# Mutations in a minibinder against MaoC like domain protein 10

The target was bacterial MaoC like domain protein 10.

Target sequence: MSIAMNHDARAGDELPGFTAGPVSRLGLALYCGASGDHNPIHVDLDFARAAGMDDVFAHGMLSAAYLARLLTNWAPQSALREYAVRFVAITHVGDEVRCTGRVVERFEAQGEARLRVELHARSQTGELRLSGVAVLAVR

Starting binder: MKEKLVKKFTKVMPLDVLYKPAAVVEKGEPDKTLESLFSEEEYEEIKEAFKEFFKELDDGALENPDYIATLHIKVENGKAKVEITIEKRSEEDQ

The predicted pose of the binder on its target:
């Protein structure tokens, strides 16, 4: 059961965690077609190995989408005001994408209460993959 | 501290660019793809920009600690301004 944002959300509150994956080669092939990002390093094992990788690996935008799901699990998509992420490390086939978020600030802007949420996506062994911040309207 | 811009992509688009392709992976069958959401010219521009940006990142920029690659989305009046940047620290500041 996911817990939705309440009107009294405040600094210190943690969002319900969200875990995607594990990442699979089939999933990357589907994402390739759906997104139009056809870089063969994500889907062609011979290409990836010729480029020095042990395997294909996840598209960065796929991981960013998973981290954004943490937010839409908690608040409607219409509440989003800002989403900023830094791509820190490659997510590999077999990895989970474990997403967490914590409210770090409640503030007023443009006549609206807003929350700033610090975001992280980590592998199943705790390695950081994405780091980010979102701004959500309070609902 | 100084960063030099390596690549930047900026475009106003629906948030669908973030969410829709990943939903295909979750469901195993697409409802819509990005191609169906844009004109042919817009889609080719988006594909080429993403190809250039993520190819640089995929080819090793991510593994170099002097690189900073970010996705930044600001939502205004129901439209998302999507900005993707790669910056590299100045060699003089390393």

All structures and effects described here came from computer prediction and may differ from real binding.

1. L71E changed a residue in the binder's second strand that lay against target Met61, Tyr83, Val85 and Phe87. It was predicted to be harmless but was not kept. Glutamate lost the packing with Tyr83 and Val85 yet retained a backbone hydrogen bond to Val85, suggesting that strand pairing mattered more here than the side chain.

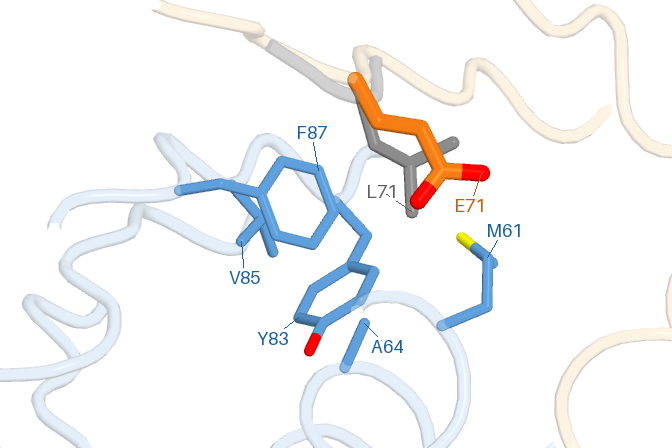
L71E beside target Met61, Tyr83, Val85 and Phe87, with the old side chain gray, the new one orange and target residues blue. Only one of the repeated predictions is pictured each time, with dashes for its possible hydrogen bonds; only those that persist from model to model count as bonds in the text.

2. This candidate combined P21L, D58P, V75I and I84F. In the binder's second helix, Asp58 had hydrogen-bonded to target Asn39 and His42; in the first, Pro21 had touched target Tyr31, Ala34 and Ser35. Computed binding went down. Leucine kept the contacts at 21, but the new proline at 58 left the target. Lost hydrogen bonds and proline's poor fit in helices were plausible causes.

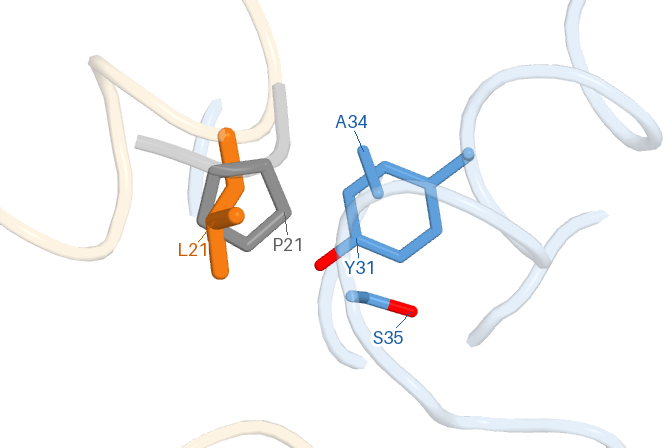
P21L beside target Tyr31, Ala34 and Ser35.

3. A22K replaced a first-helix alanine that only grazed target Tyr31, Leu62 and Ala65. Computed binding held level, and the mutation was dropped. Lysine reached target Leu62, Ala65 and Tyr66 but approached the positive Arg69, so repulsion may have offset the added packing.

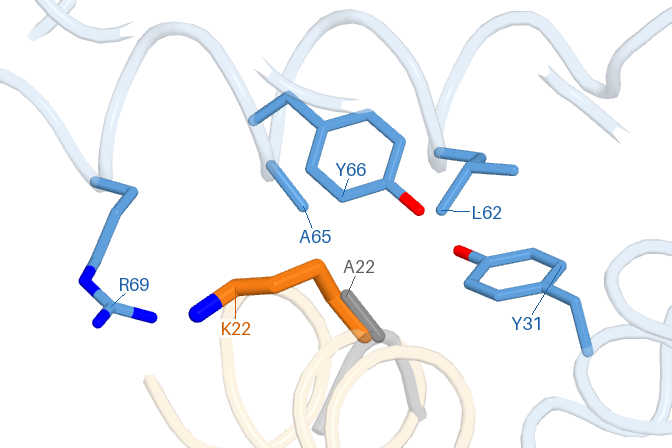
A22K among target Leu62, Ala65, Tyr66 and Arg69.

4. L18V, V25F, E26Y and G28L altered the first helix and following loop. Binder Leu18 had nestled among target Ala64, Ala65, Ala68 and Tyr83, and Val25 against target Gly27 and Tyr31. The predicted loss was large. Although the new aromatic rings found contacts, the shorter Val18 nearly left the target, and binder Leu34 lost its backbone bond to target Ala34. Vacating the nonpolar patch around position 18 probably contributed.

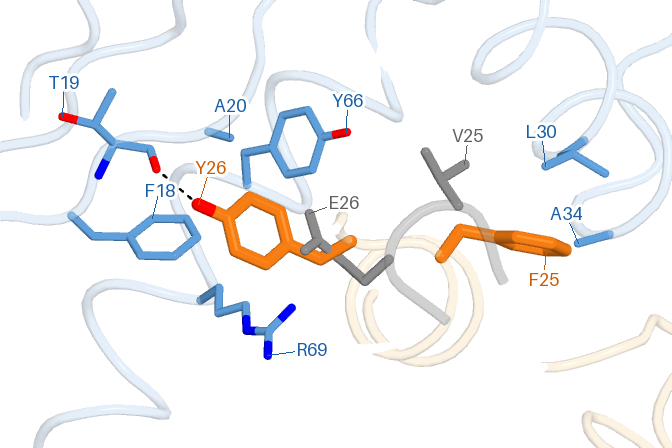
V25F and E26Y with target Phe18, Ala20, Leu30 and Tyr66.

5. L34Y changed a binder loop residue that touched target Ser35 and bonded through its backbone to target Ala34. The modelled interaction was about as strong as before, and leucine stayed. Tyrosine gave up both interactions while contacts appeared with target Leu30 and Asp37 elsewhere, suggesting that this loop's hold was replaceable.

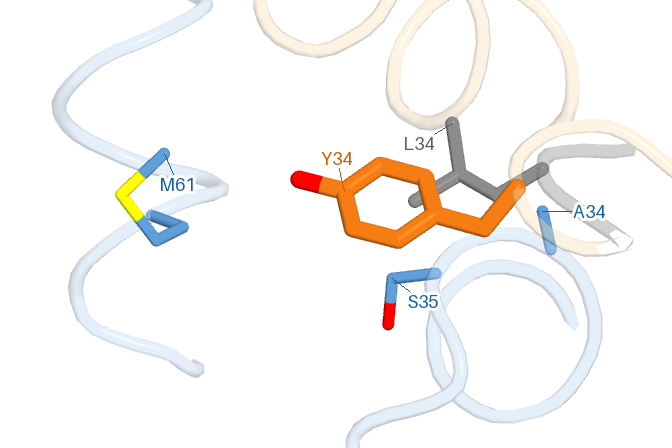
L34Y near target Ala34 and Ser35.

6. T33V, D58N, Y67W and V75W came together. Besides binder Asp58's hydrogen bonds, these involved Thr33's contact with target Ala34 and second-strand Val75's contacts with target Leu80 and Arg81. The set was predicted to be harmful. Trp75 covered more of the target strand, but Val33 lost contact and Asn58 bonded only to target His42. A neutral amide may have been a poor substitute for the carboxylate.

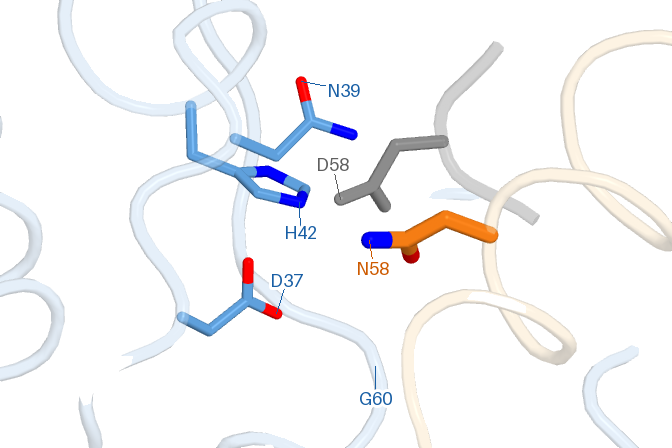
D58N near target Asp37, Asn39 and His42, with the old binder laid onto the new pose.

7. P21L and V75I were paired with K47E and K55F, which replaced second-helix lysines that brushed target Gly36 and Asn39. The modelled interaction got weaker. Positions 21 and 75 kept their partners, while 47 and 55 made no lasting contact. Binder Leu18 slipped from target Ala68 and Tyr83, possibly because a bulkier residue at 21 displaced the helix.

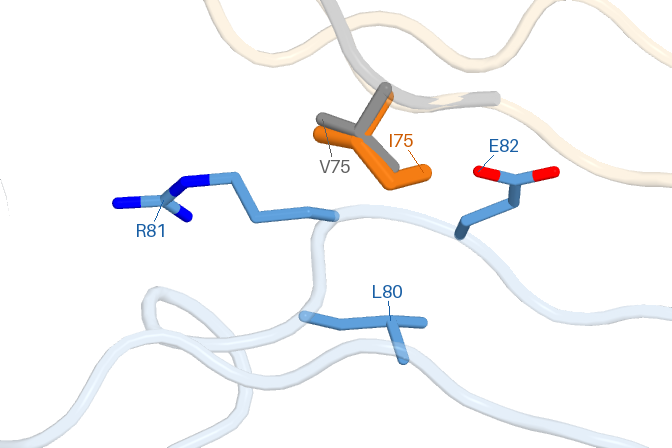
V75I beside target Leu80, Arg81 and Glu82.

8. This candidate carried L18Y, Y19L, L57Q and V75T. Next to Leu18, binder Tyr19 had spanned target Ala68, Thr72 and Gln77, while Leu57 had met target Phe87. Computed binding fell sharply. Tyr18 traded the alanine-rich patch for target Met61, Leu19 reached only Gln77, and Gln57 lost contact. A new hydrogen bond from Thr75 to target Leu80 apparently could not repay so much lost packing.

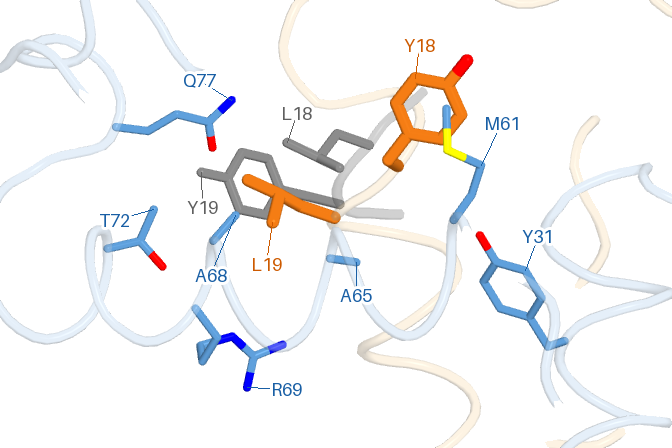
Y19L and L18Y with target Met61, Ala68, Thr72 and Gln77.

9. Y67W was tested alone, at a second-strand position that only skimmed target Arg86. No gain or loss was predicted, and it was set aside. Tryptophan found no stable partner, which suggested that the other mutations accounted for the decline in candidate 6.

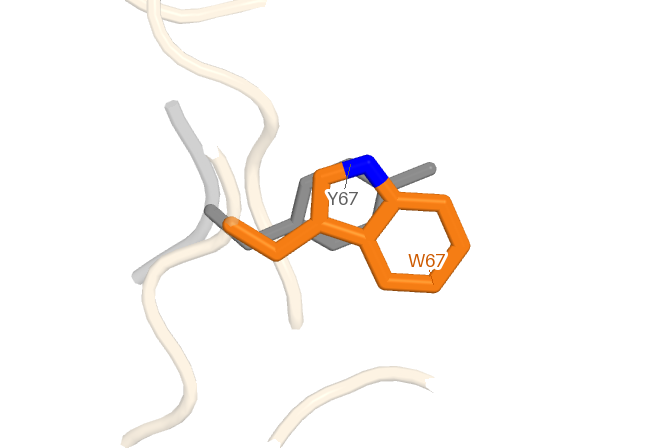
Y67W, with no target residue close enough to draw.

10. A22G, V24D, F54Y and E63V affected both helices. Binder Val24 had touched target Ala34, and Phe54 had rested on target Met61 and Phe87. The result was a large predicted loss. Tyr54 exchanged Phe87 for target Asp37, Asp24 left Ala34, and binder Leu18 and Pro21 both lost contacts. Glycine and aspartate favor helices poorly and may have unsettled the first one.

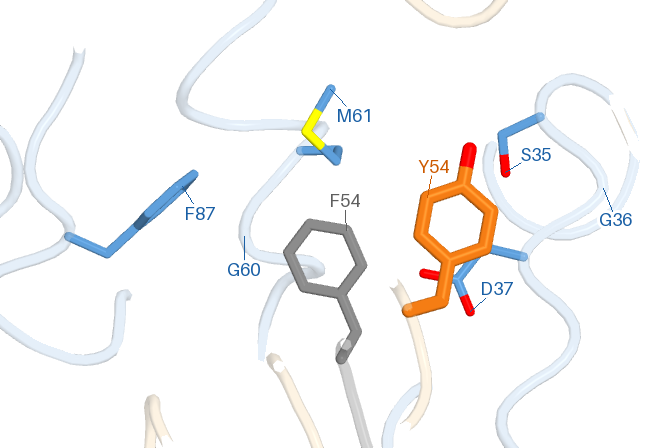
F54Y among target Asp37, Met61 and Phe87.

11. F54M and D58N were combined with L71I and I73T, in the strand where binder Ile73 lay on target Tyr83. Computed binding dropped. The strand's backbone bonds survived, but Asn58 formed no hydrogen bonds and binder Leu18 lost much of its patch. Either change could have contributed.

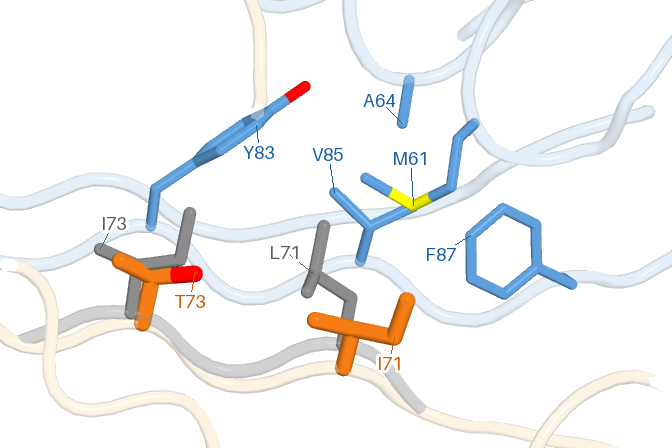
L71I and I73T along target Met61, Tyr83, Val85 and Phe87.

12. Y19L, P21V, K55F and V75I included the first-helix residues that had touched target Ala68 and Ala34, respectively Tyr19 and Pro21. The modelled interaction got much weaker. Both of those contacts disappeared, although Phe55 reached target Asn39. The helix seemed to fit best with its original side chains, but no mutation was isolated.

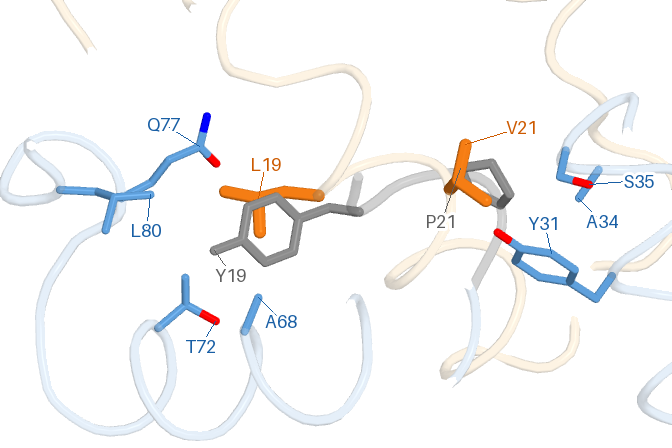
Y19L and P21V with target Tyr31, Ala34, Ala68, Thr72 and Gln77.

13. F50L replaced a second-helix phenylalanine with no lasting target contact. It was predicted to be helpful, and this candidate became the best design so far. Leucine only grazed target Ser35, while binder Glu26 gained contact with target Tyr66. The contacts did not clearly explain the gain; the smaller side chain may have let the binder settle differently.

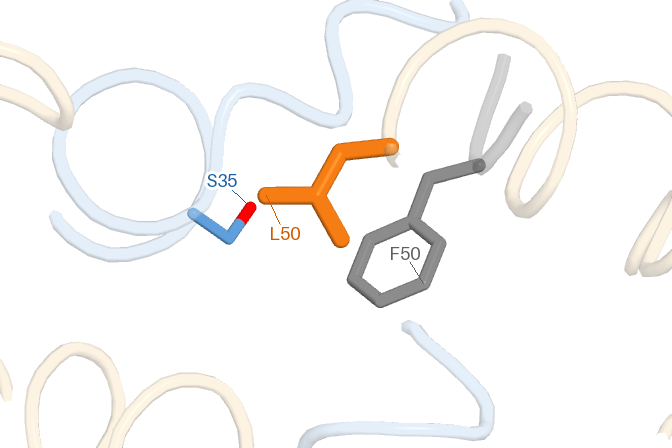
F50L near target Ser35, with the old binder laid onto the new pose.

14. L18Y, Y19H, P21W and L37Y were added to the F50L design, replacing central first-helix contacts and a loop leucine that touched target Ala34. They were predicted to be very harmful. The binder shifted, Trp21 and Tyr37 made no stable contact, and His19 retained only target Gln77. The large rings at 18 and 21 probably did not fit against the target's helices.

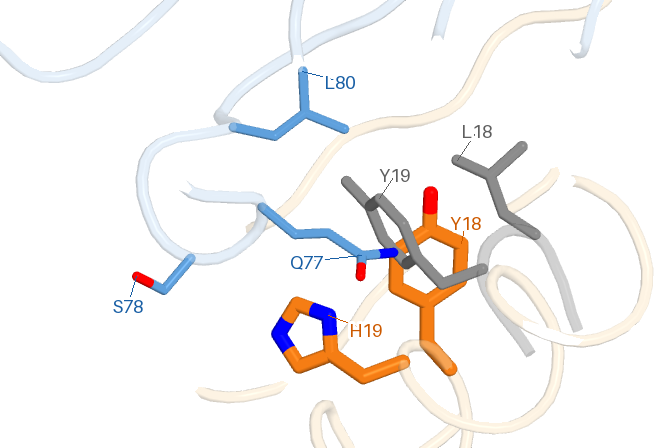
Y19H and L18Y near target Gln77 and Leu80, with the old binder laid onto the new pose.

15. E26K reversed the charge of a first-helix residue lying against target Tyr66. Computed binding went down. Lysine lost that contact and sat near target Arg69, making repulsion a likely cause. Unlike lysine at 22, it gained no packing in return.

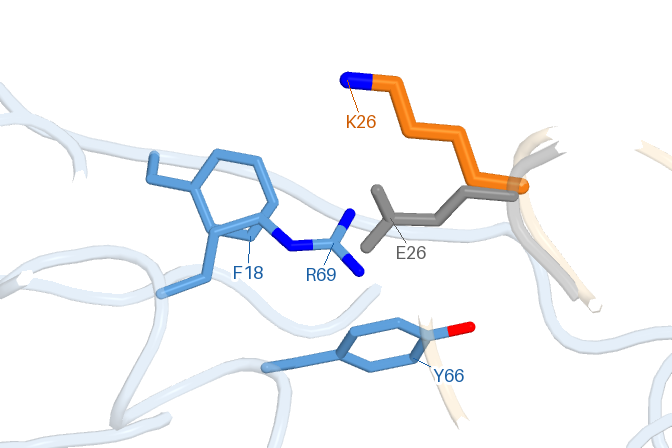
E26K near target Tyr66 and Arg69.

16. V17F enlarged a first-helix residue that had no steady partner on the target. It was predicted to be harmless and was not adopted. Phenylalanine reached target Ser35, but binder Phe54 lost that same contact, suggesting an even trade.

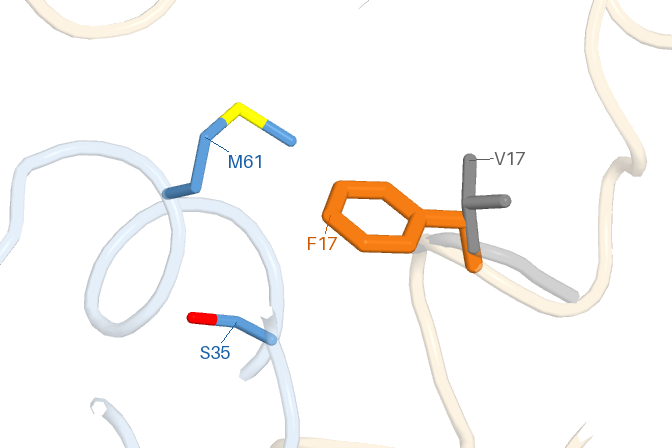
V17F near target Ser35 and Met61.

17. Of F9I, S36D, F54Q and I84L, only F54Q replaced a contacting residue: binder Phe54 by then touched target Ser35, Gly36, Asp37 and Met61. The modelled interaction got stronger, and all these mutations entered the best design so far. Gln54 touched only Asp37, while other binder residues gained contacts with target Leu30, Ala34 and Phe57. Glutamine may have suited the polar loop, but its effect could not be separated from the others.

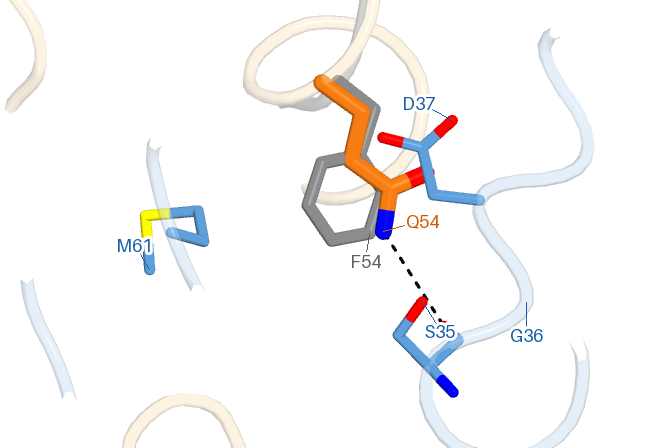
F54Q beside target Ser35, Gly36, Asp37 and Met61.

18. This candidate introduced P21F, L57W, L71K and I73W. Binder Leu57 and Leu71 had shared target Met61 and Phe87, beside Ile73 on target Tyr83. A loss was predicted, and the mutations were rejected. The strand stayed paired, but Trp57 lost Met61 and binder Leu18 lost target Ala64 and Ala65. Added bulk may have lifted the first helix.

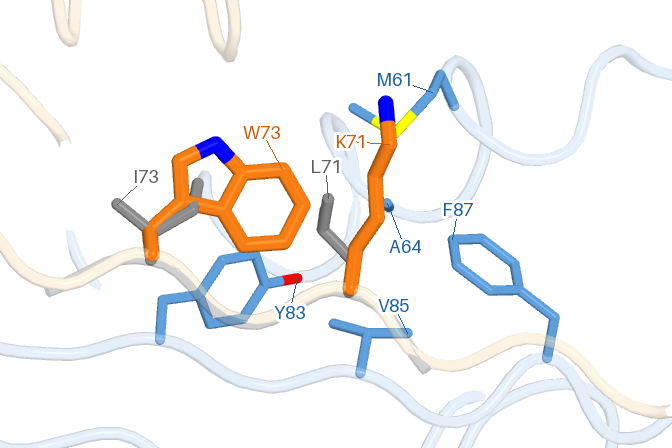
L71K and I73W along target Met61, Tyr83, Val85 and Phe87.

The best design overall was candidate 17, carrying F9I, S36D, F50L, F54Q and I84L. Its computed binding was far stronger than the starting binder's, and its interface was predicted with confidence.

Final binder: MKEKLVKKITKVMPLDVLYKPAAVVEKGEPDKTLEDLFSEEEYEEIKEALKEFQKELDDGALENPDYIATLHIKVENGKAKVELTIEKRSEEDQ

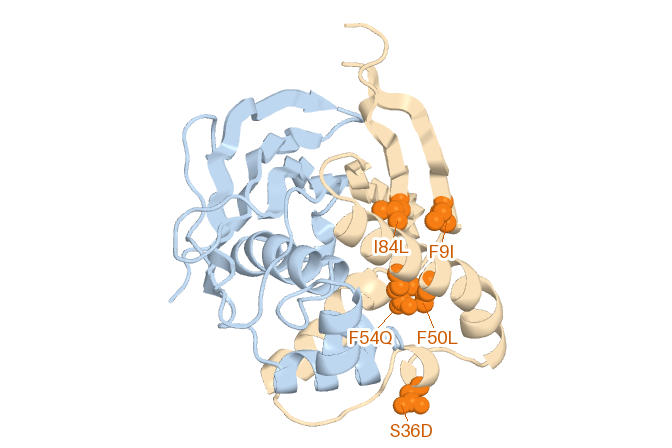
The final complex, with the target pale blue, the binder pale orange and side chains that differ from the start as orange spheres.

The predictions favored a binder strand paired with the target's, through backbone bonds from binder Ala69, Leu71, Ile73 and Val75 to target Phe87, Val85, Tyr83 and Arg81. On the binder's first helix, they favored leucine at 18 for the alanine-rich patch, tyrosine at 19 across target Ala68, Thr72 and Gln77, and compact proline at 21 against target Tyr31, Ala34 and Ser35. On the second, they favored nonpolar Leu57 against target Met61 and Phe87, and Asp58 for hydrogen bonds to target Asn39 and His42. Every candidate that altered 18, 19, 21 or 58 lost predicted binding, though always alongside other mutations.

Leucine was preferred to phenylalanine at binder position 50, and glutamine at 54 belonged to the best combination. Positions 17, 22, 34, 67 and 71 each tolerated a substitution. The predictions argued against positive charge at 26, near target Arg69, and against bulky replacements that added contacts while disturbing the first helix.